# Mutating a minibinder against a Cryptosporidium ADF-H domain protein

The target is an ADF-H domain-containing protein from Cryptosporidium.

Target sequence: MSSGVKIHQDCIDAFQKQKIRKQHRYLLYKMDSTYENIILFKASGPEETYEDFLKSIPETECFYATIDLPDPNGQTPKLIFLMFTPENAKVKDRMVFASSKDGFVKKLEGVHGKLLQASERSDLDYKLVADQYF

Starting binder: DEILYRIYMKEFNEYLLRYLYRYYEERQRELERAGRKEKSEEELEKELEEIAKRMRREFRRYLEELLRQ

This is the structural model for those sequences.
Amino acid sequence: MSSGVKIHQDCIDAFQKQKIRKQHRYLLYKMDSTYENIILFKASGPEETYEDFLKSIPETECFYATIDLPDPNGQTPKLIFLMFTPENAKVKDRMVFASSKDGFVKKLEGVHGKLLQASERSDLDYKLVADQYF
Amino acid sequence: DEILYRIYMKEFNEYLLRYLYRYYEERQRELERAGRKEKSEEELEKELEEIAKRMRREFRRYLEELLRQ
């Protein structure tokens, strides 16, 4: 399934800086108000933590994120992709995010092949997420 | 058990969103052919919300009964 939603260049530019230069612990992306483009919503600093990510995300809105996920044992972090589609978000938002995911991930070369999908904030607890990647 | 329930509910939710996306596209085409696309957008979004709520509730009830047996 894929939608016709386009990807704003800011998303790609920020992701490259995250991947290559480690400039961002996490990036947050959302749809613009007309569902025409995926846009960059927030770019973290490099010293922000996973806990800072959890404090920064909307609780009732859909978003995508790319996160340089720390290893609990201190080894090399993994660059992961997250789609958050909470059950209390508008159904149209949830549909559009779900249908646009694969097209967006294709433009984010280098993210881990296992995509994280979550519908509840508790799904994002660090231990639960880290167990899936490490 | 609760692990199976959670797995099935996640898979159902993914299916539901794909179903609703196809439904939305087909309804948009129907409304466009009838010349009523602009007037019906709010009604269509409300319709999607009602379908999603109903299907999720019915599946949850079915799954809980199946796993209780």
């Amino acid at each position: 399934m894929s939608s016709g939603v386009k990807i704003h260049q800011d998303c790609i530019d920020a992701f490259q800086k995250q991947k290559i230069r480690k400039q961002h612990r996490y990036l947050l992306y959302k749809m613009d108000s007309t569902y025409e483009n995926i846009i960059l919503f927030k770019a973290s600093g490099p010293e922000e933590t996973y806990e800072d990510f959890l404090k920064s995300i909307p609780e009732t809105e859909c978003f995508y994120a790319t996160i340089d996920l720390p290893d609990p044992n201190g080894q090399t972090p993994k660059l992961i992709f997250l789609m958050f589609t909470p059950e209390n978000a508008k159904v149209k938002d949830r549909m559009v995010f779900a249908s646009s995911k694969d097209g967006f991930v294709k433009k984010l070369e280098g993210v881990h092949g296992k995509l994280l999908q979550a519908s509840e904030r508790s799904d994002l607890d660090y231990k639960l997420v880290a167990d899936q990647y490490f | 058990d609760e692990i199976l329930y959670r797995i099935y509910m996640k898979e159902f939710n993914e299916y539901l969103l794909r179903y609703l996306y196809r439904y939305y596209e087909e309804r948009q085409r129907e409304l466009e052919r009838a010349g009523r696309k602009e007037k019906s957008e709010e009604e269509l979004e409300k319709e999607l919300e009602e379908i999603a709520k109903r299907m999720r509730r019915e599946f949850r009830r079915y799954l809980e009964e199946l796993l209780r047996q």

All structures and binding outcomes here are computational predictions, and none has been measured in an experiment.

## Round 1

The binder takes isoleucine in place of Leu17, glutamine in place of Glu45 and tyrosine in place of Glu49. Leu17, on its first helix, lies against the target's Arg94, Met95 and Ala98. From the second helix, Glu45 forms a salt bridge with target Lys92, and Glu49 hydrogen-bonds to the backbone of target Val91.

The predicted effect is negative, so the starting binder remains the working design. The variant has no reliable placement, and the blame cannot be divided among its mutations.

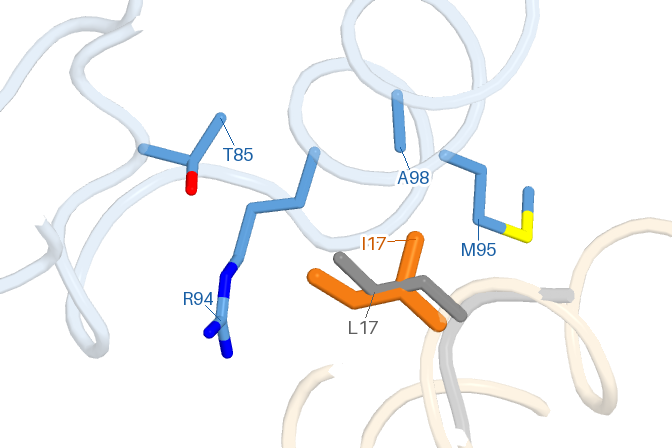
Isoleucine in place of Leu17 near target Arg94, Met95 and Ala98, with the old side chain gray, the new one orange and target residues blue. The close-ups each come from a single predicted structure, whose polar contacts are dashed; the description keeps to bonds found in a majority of the models.

## Round 2

Methionine goes in place of Asn13, a first-helix residue that only grazes the target's Glu87.

This is computed to be favorable, and Met13 enters the working design. It merely brushes target Arg94, but salt bridges appear elsewhere, from binder Arg6 to target Asp123 and from binder Glu14 to target Lys101. The benefit may come from how the whole helix sits.

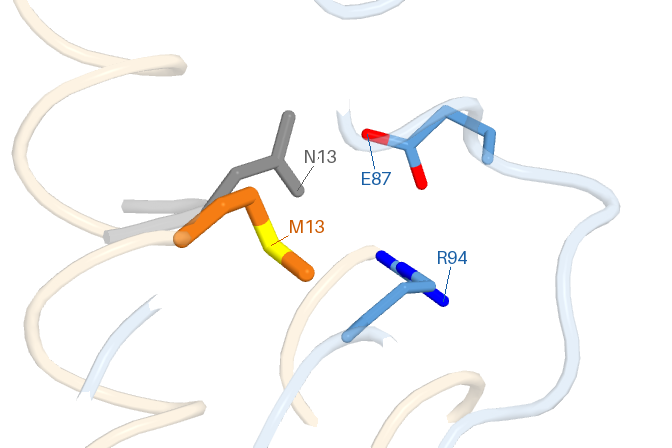
Methionine in place of Asn13, with target Glu87 and Arg94.

## Round 3

Phenylalanine is tried in place of Leu17, which now rests on the target's Arg94 and Met95.

The predicted effect is negative, and leucine stays. The ring keeps those contacts and also reaches target Val91, so the contacts alone do not explain the loss. It may be too bulky to sit comfortably against the target helix.

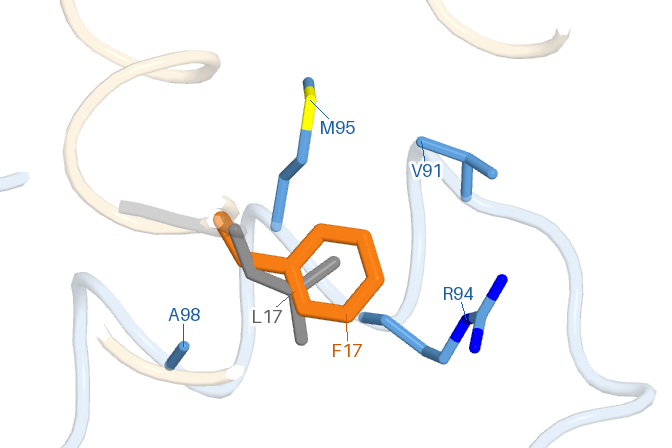
Phenylalanine in place of Leu17, with target Val91, Arg94, Met95 and Ala98.

## Round 4

This variant has histidine in place of Tyr21, arginine in place of Glu41 and glutamine in place of Glu45. Tyr21 covers the target's Ser3, Met95, Val96 and Ser99 and hydrogen-bonds to the Ser3 backbone. Both glutamates pair with target Lys92.

The combination is computed to be strongly unfavorable and is dropped. No dependable pose emerges. Replacing the acidic partners of Lys92, one with a positive charge, could be costly, as could a smaller, more polar ring at 21.

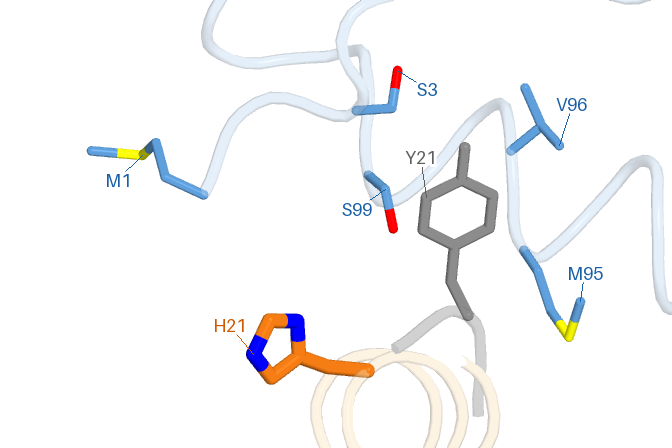
Histidine in place of Tyr21, overlaid on the earlier pose, near target Ser3, Met95, Val96 and Ser99.

## Round 5

Next come arginine in place of Lys10, valine in place of Glu14 and tyrosine in place of Glu49. Lys10 pairs with the target's Asp123. Glu14 pairs with target Lys101 and touches Gln117, while Glu49 bonds to the target's Val91 backbone.

The predicted effect is strongly negative, and nothing is kept. The binder's position becomes uncertain. Valine cannot bond to Lys101 and is a poor helix former, though Tyr49, shared with round 1, is also a suspect.

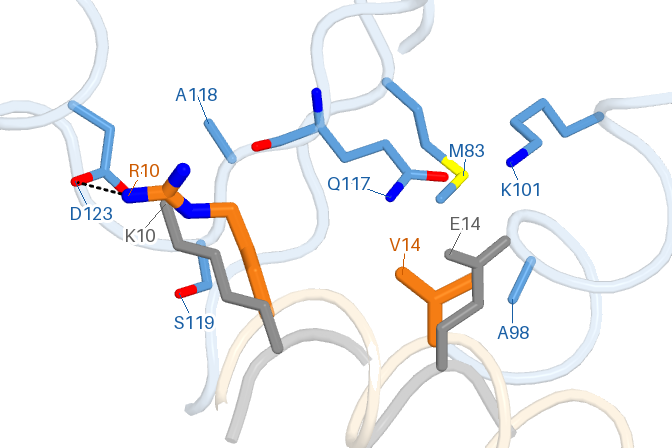
Valine in place of Glu14 and arginine in place of Lys10, near target Met83, Lys101, Gln117 and Asp123.

## Round 6

The first helix receives tyrosine in place of Glu14, threonine in place of Leu17 and glutamate in place of Tyr21. On the target, the old residues contact Lys101 and Gln117, Arg94 and Met95, and the patch from Ser3 to Met95, Val96 and Ser99, respectively.

This set is computed to be highly unfavorable, leaving the working design unchanged. There is no trustworthy complex to inspect. Putting a charge where a ring covered Met95 and Val96 is a plausible cause, but it is not tested alone.

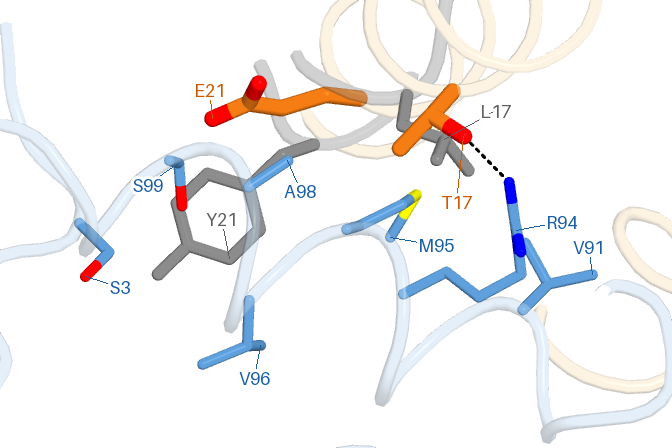
Glutamate in place of Tyr21 and threonine in place of Leu17, near target Ser3, Arg94, Met95 and Ser99.

## Round 7

The mutations are phenylalanine in place of Leu20, arginine in place of Glu49 and glutamine in place of Arg56. Leu20 leans on the target's Met95, Glu49 contacts its Val91, and Arg56 forms a salt bridge with its Glu87.

The predicted effect is sharply negative, and the variant is set aside. It finds no convincing pose. Arg49 would bring positive charge to an already basic stretch of the target, although crowding at 20 or the missing salt bridge could also matter.

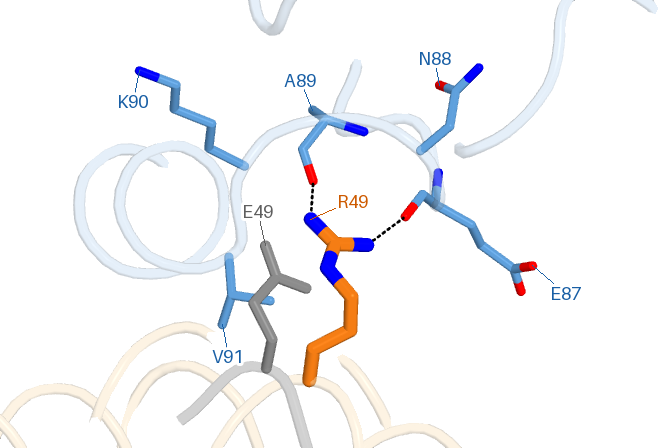
Arginine in place of Glu49, near target Glu87, Lys90 and Val91.

## Round 8

Tyrosine is put in place of Arg18, which touches the target's Ala98.

The mutation is computed to be unfavorable, so arginine remains. Tyr18 reaches target Met1, Ala98 and Ser99 and hydrogen-bonds to the Ala98 backbone. However, the binder loses the salt bridges from Arg6 and Glu14, along with Leu20's contact with target Met95. The ring probably makes its own contacts by shifting the rest of the helix.

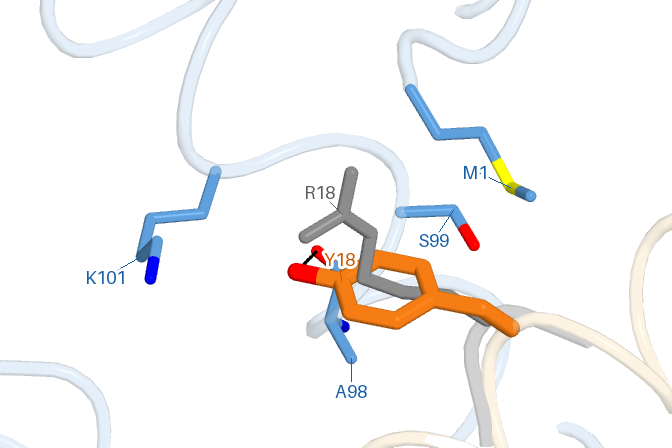
Tyrosine in place of Arg18, with target Met1, Ala98, Ser99 and Lys101.

## Round 9

Lysine goes in place of Leu20, whose partner is the target's Met95.

Here the predicted effect is strongly negative, and leucine is retained. This single mutation is enough to leave the pose unresolved. Lysine likely puts a charge on a hydrophobic contact, close to the target's positive Lys92 and Arg94.

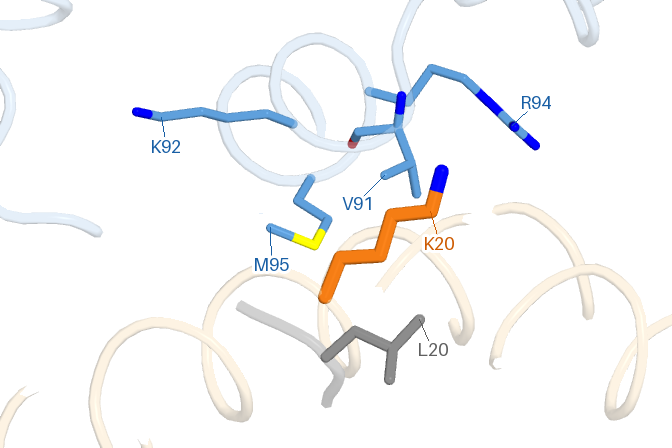
Lysine in place of Leu20, overlaid on the earlier pose, near target Val91, Lys92, Arg94 and Met95.

## Round 10

The binder takes isoleucine in place of Lys10, which forms a salt bridge with the target's Asp123.

The change is computed to be favorable and joins the working design. Ile10 settles against Gln117 on a target strand, while binder Arg6 gains a hydrogen bond to target Ser119 and contact with Glu120. Arg6 still pairs with Asp123, so the lysine's charge may have been redundant, and a compact nonpolar side chain seems to fit better.

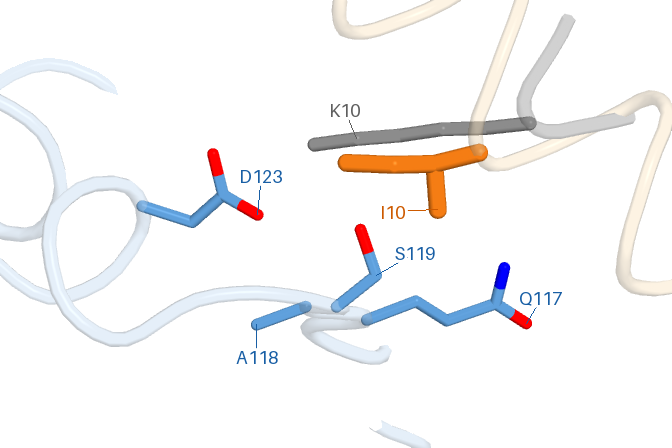
Isoleucine in place of Lys10, with target Gln117, Ala118, Ser119 and Asp123.

## Round 11

This round combines lysine in place of Arg6, leucine in place of Glu14 and glutamine in place of Glu45. Arg6 bonds to the target's Ser119, Glu120 and Asp123. Glu14 touches target Met83 and Gln117 and pairs with Lys101, and Glu45 pairs with target Lys92.

The predicted effect is heavily negative, and all three are discarded. No reliable pose remains. Lysine may be unable to bridge several partners as arginine does, and leucine offers Lys101 no polar group, but neither explanation is isolated.

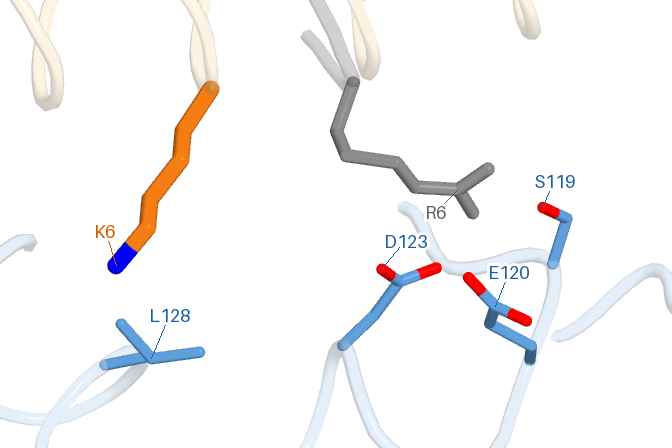
Lysine in place of Arg6, overlaid on the earlier pose, near target Ser119, Glu120 and Asp123.

## Round 12

Phenylalanine is tried in place of Met9, a first-helix residue with no consistent target contact.

It is computed to be strongly unfavorable, and methionine stays. The binder no longer docks convincingly, which the contacts do not explain. The rigid ring might disturb the binder's own packing.

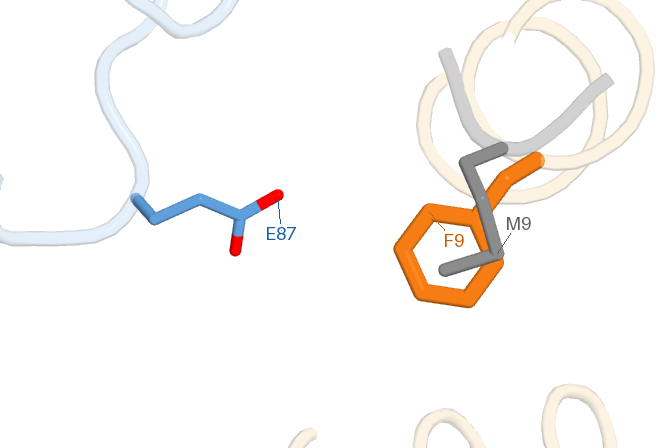
Phenylalanine in place of Met9, with target Glu87.

## Round 13

The first helix now gets tyrosine in place of Glu14, asparagine in place of Leu17 and phenylalanine in place of Tyr21. On the target, Glu14 meets Met83, Lys101 and Gln117, Leu17 meets Arg94 and Met95, and Tyr21 covers Ser3, Met95, Val96 and Ser99.

The predicted effect is positive, and all three enter the working design. Tyr14 spreads across target Met83, Ala98, Lys101 and Gln117, hydrogen-bonding to Lys101. Asn17 touches only Arg94, and Phe21 keeps the old ring's partners. Binder Leu48 gains target Val91, while binder Glu49 leaves Val91 to pair with Arg94.

Tyr14 plausibly adds packing while preserving a polar link, though the credit belongs to the set. Its presence here also suggests that the trouble in round 6 involved Thr17 or Glu21.

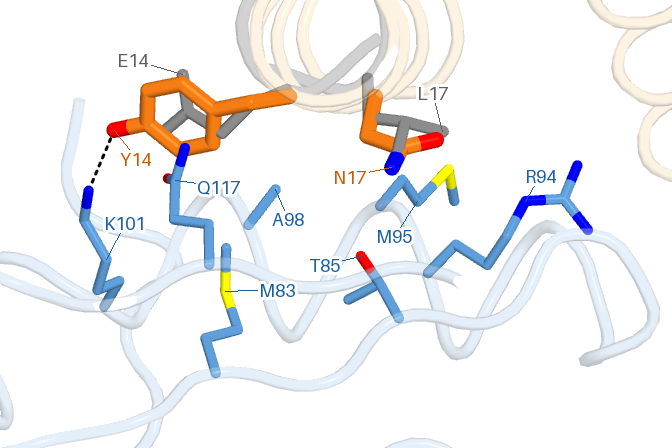
Tyrosine in place of Glu14 and asparagine in place of Leu17, with target Met83, Arg94, Ala98, Lys101 and Gln117.

## Round 14

The variant carries serine in place of Arg6 and aspartate in place of both Asn17 and Glu49. Arg6 holds the target's Ser119, Glu120 and Asp123, while Asn17 touches target Arg94 and Glu49 pairs with it.

Together they are computed to be unfavorable and are not adopted. Asp17 forms a salt bridge with Arg94, Asp49 touches target Val91, and binder Glu45 pairs with target Lys92 again. Ser6, however, makes no lasting contact, and losing the arginine's network may outweigh those gains.

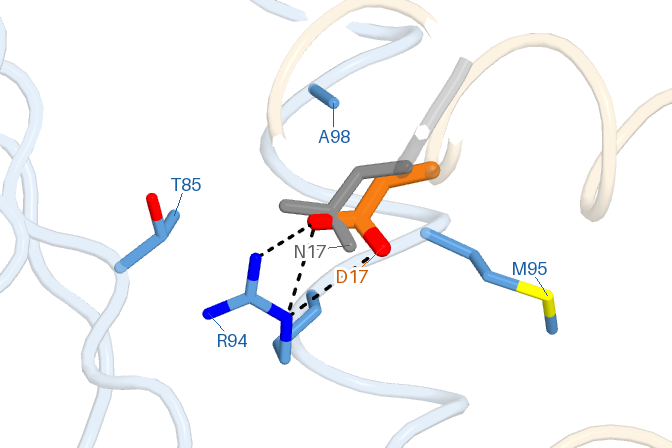
Aspartate in place of Asn17, with target Thr85, Arg94, Met95 and Ala98.

## Round 15

Here we have arginine in place of Phe21, phenylalanine in place of Glu45 and proline in place of Glu49. Phe21 covers the patch around the target's Met95, Glu45 only skims its Val91 and Lys92, and Glu49 pairs with its Arg94.

The predicted effect is strongly negative, so the working design stands. The pose is undetermined. Arginine would put a charge on a largely nonpolar patch and proline could kink the second helix, and either might suffice.

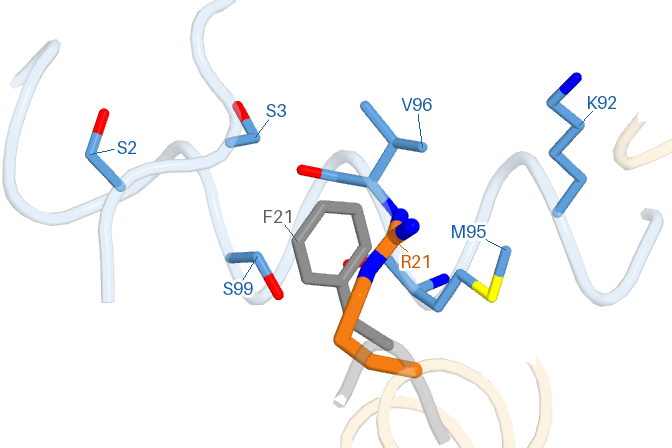
Arginine in place of Phe21, overlaid on the earlier pose, near target Ser3, Met95, Val96 and Ser99.

## Round 16

The binder receives phenylalanine in place of Ile3, isoleucine in place of Glu45 and serine in place of Ala52. Ile3 has no regular target contact, Glu45 grazes the target's Val91 and Lys92, and Ala52 just reaches its Arg94.

These are computed to be favorable and become part of the working design. Phe3 has no regular contact either, but Ile45 lies against Lys92 and Ser52 hydrogen-bonds to Arg94. Binder Met13 now packs against target Glu87, Arg94 and Ser119. Binder Glu49 loses its salt bridge, and Phe21 loses target Val96. Closer fitting around Lys92 and Arg94 may explain the gain, though no mutation can be singled out.

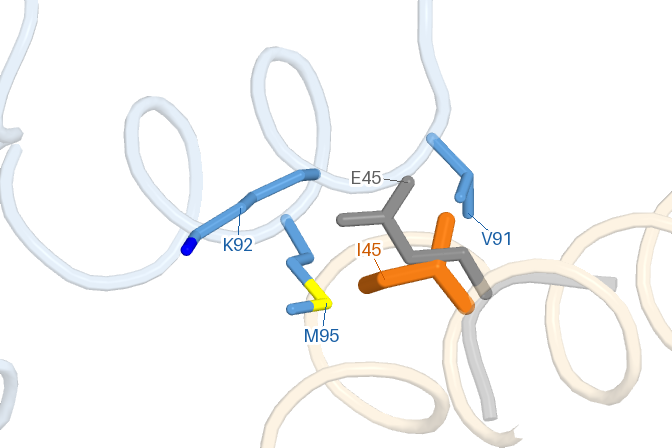
Isoleucine in place of Glu45, with target Val91, Lys92 and Met95.

## Round 17

The mutations are valine in place of Arg18, aspartate in place of Ser40 and aspartate in place of Glu49. Arg18 touches the target's Ala98, Glu49 touches its Val91, and Ser40, in the binder's loop, has no stable contact.

The predicted effect is roughly neutral, and the working design is kept. Val18 and Asp49 retain the same partners, Asp40 stays clear of the target, and binder Phe21 regains target Val96. These positions appear to tolerate shorter side chains.

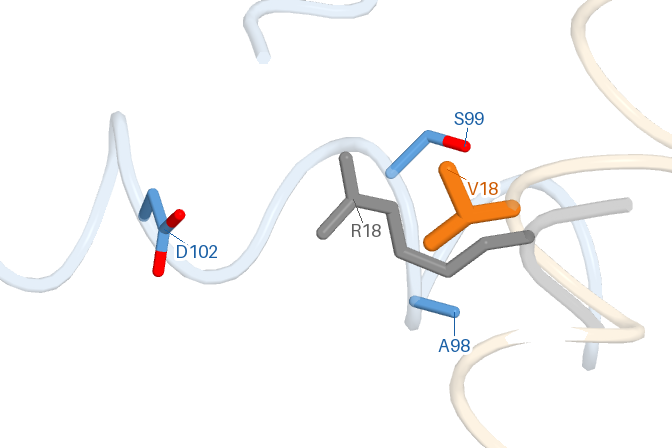
Valine in place of Arg18, with target Ala98, Ser99 and Asp102.

## Round 18

The binder takes phenylalanine in place of Tyr14, glutamine in place of Tyr24 and phenylalanine in place of Glu41. Tyr14 lies across the target's Met83, Ala98 and Gln117 and hydrogen-bonds to its Lys101. Tyr24 rests on target Met95, and Glu41 pairs with target Lys92.

The result is computed to be strongly unfavorable, and none is carried forward. No credible pose is found. The variant gives up the hydroxyl at 14, a ring over Met95 and the acidic partner of Lys92, and any of these losses could contribute.

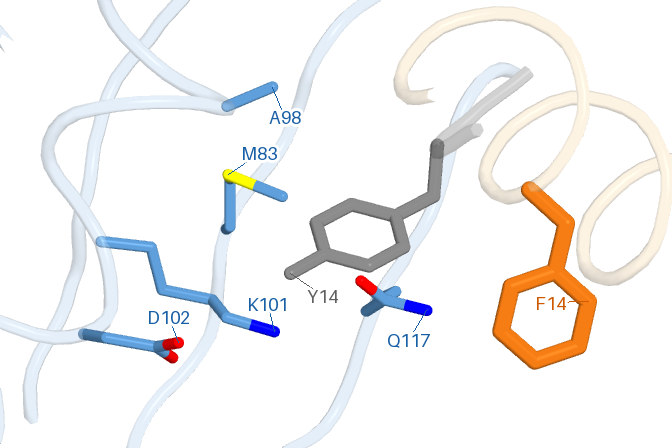
Phenylalanine in place of Tyr14, overlaid on the earlier pose, near target Met83, Ala98, Lys101 and Gln117.

## The resulting design

The best design is the one from round 16, with a confidently modelled interface and far better predicted binding than the start. It carries Phe3, Ile10, Met13, Tyr14, Asn17, Phe21, Ile45 and Ser52.

Final binder: DEFLYRIYMIEFMYYLNRYLFRYYEERQRELERAGRKEKSEEELIKELEEISKRMRREFRRYLEELLRQ

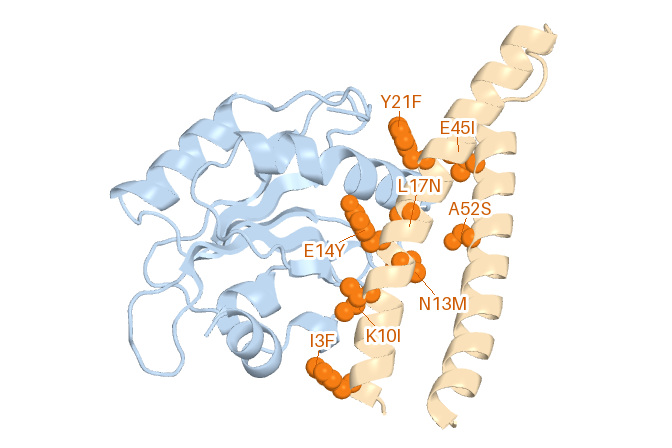
The final complex, with the target pale blue, the binder pale orange and side chains that differ from the start as orange spheres.

## What this target wants

The predictions favor a hydrophobic core around the target's Met95, supplied by binder Leu20, Phe21, Tyr24 and Leu48. Position 21 accepts tyrosine or phenylalanine. Around that core, the target's basic residues are best met by hydrogen-bond acceptors and acids: binder Asn17 and Ser52 for Arg94, Tyr14 for Lys101, and Glu41 for Lys92, with Ile45 packed alongside. Most of these preferences come from combined mutations and remain tentative.

Toward the target's acidic residues, the models favor arginine, with binder Arg6 reaching Glu120 and Asp123 and binder Arg60 pairing with Glu87. Between them, nonpolar Ile10 and Met13 are each supported by a single mutation.

The predictions argue against charge in the core, most directly lysine at binder position 20, and against phenylalanine at 9 or 17 and tyrosine at 18. Extra contacts at one position are not expected to help if they cost the rest of the helix its fit.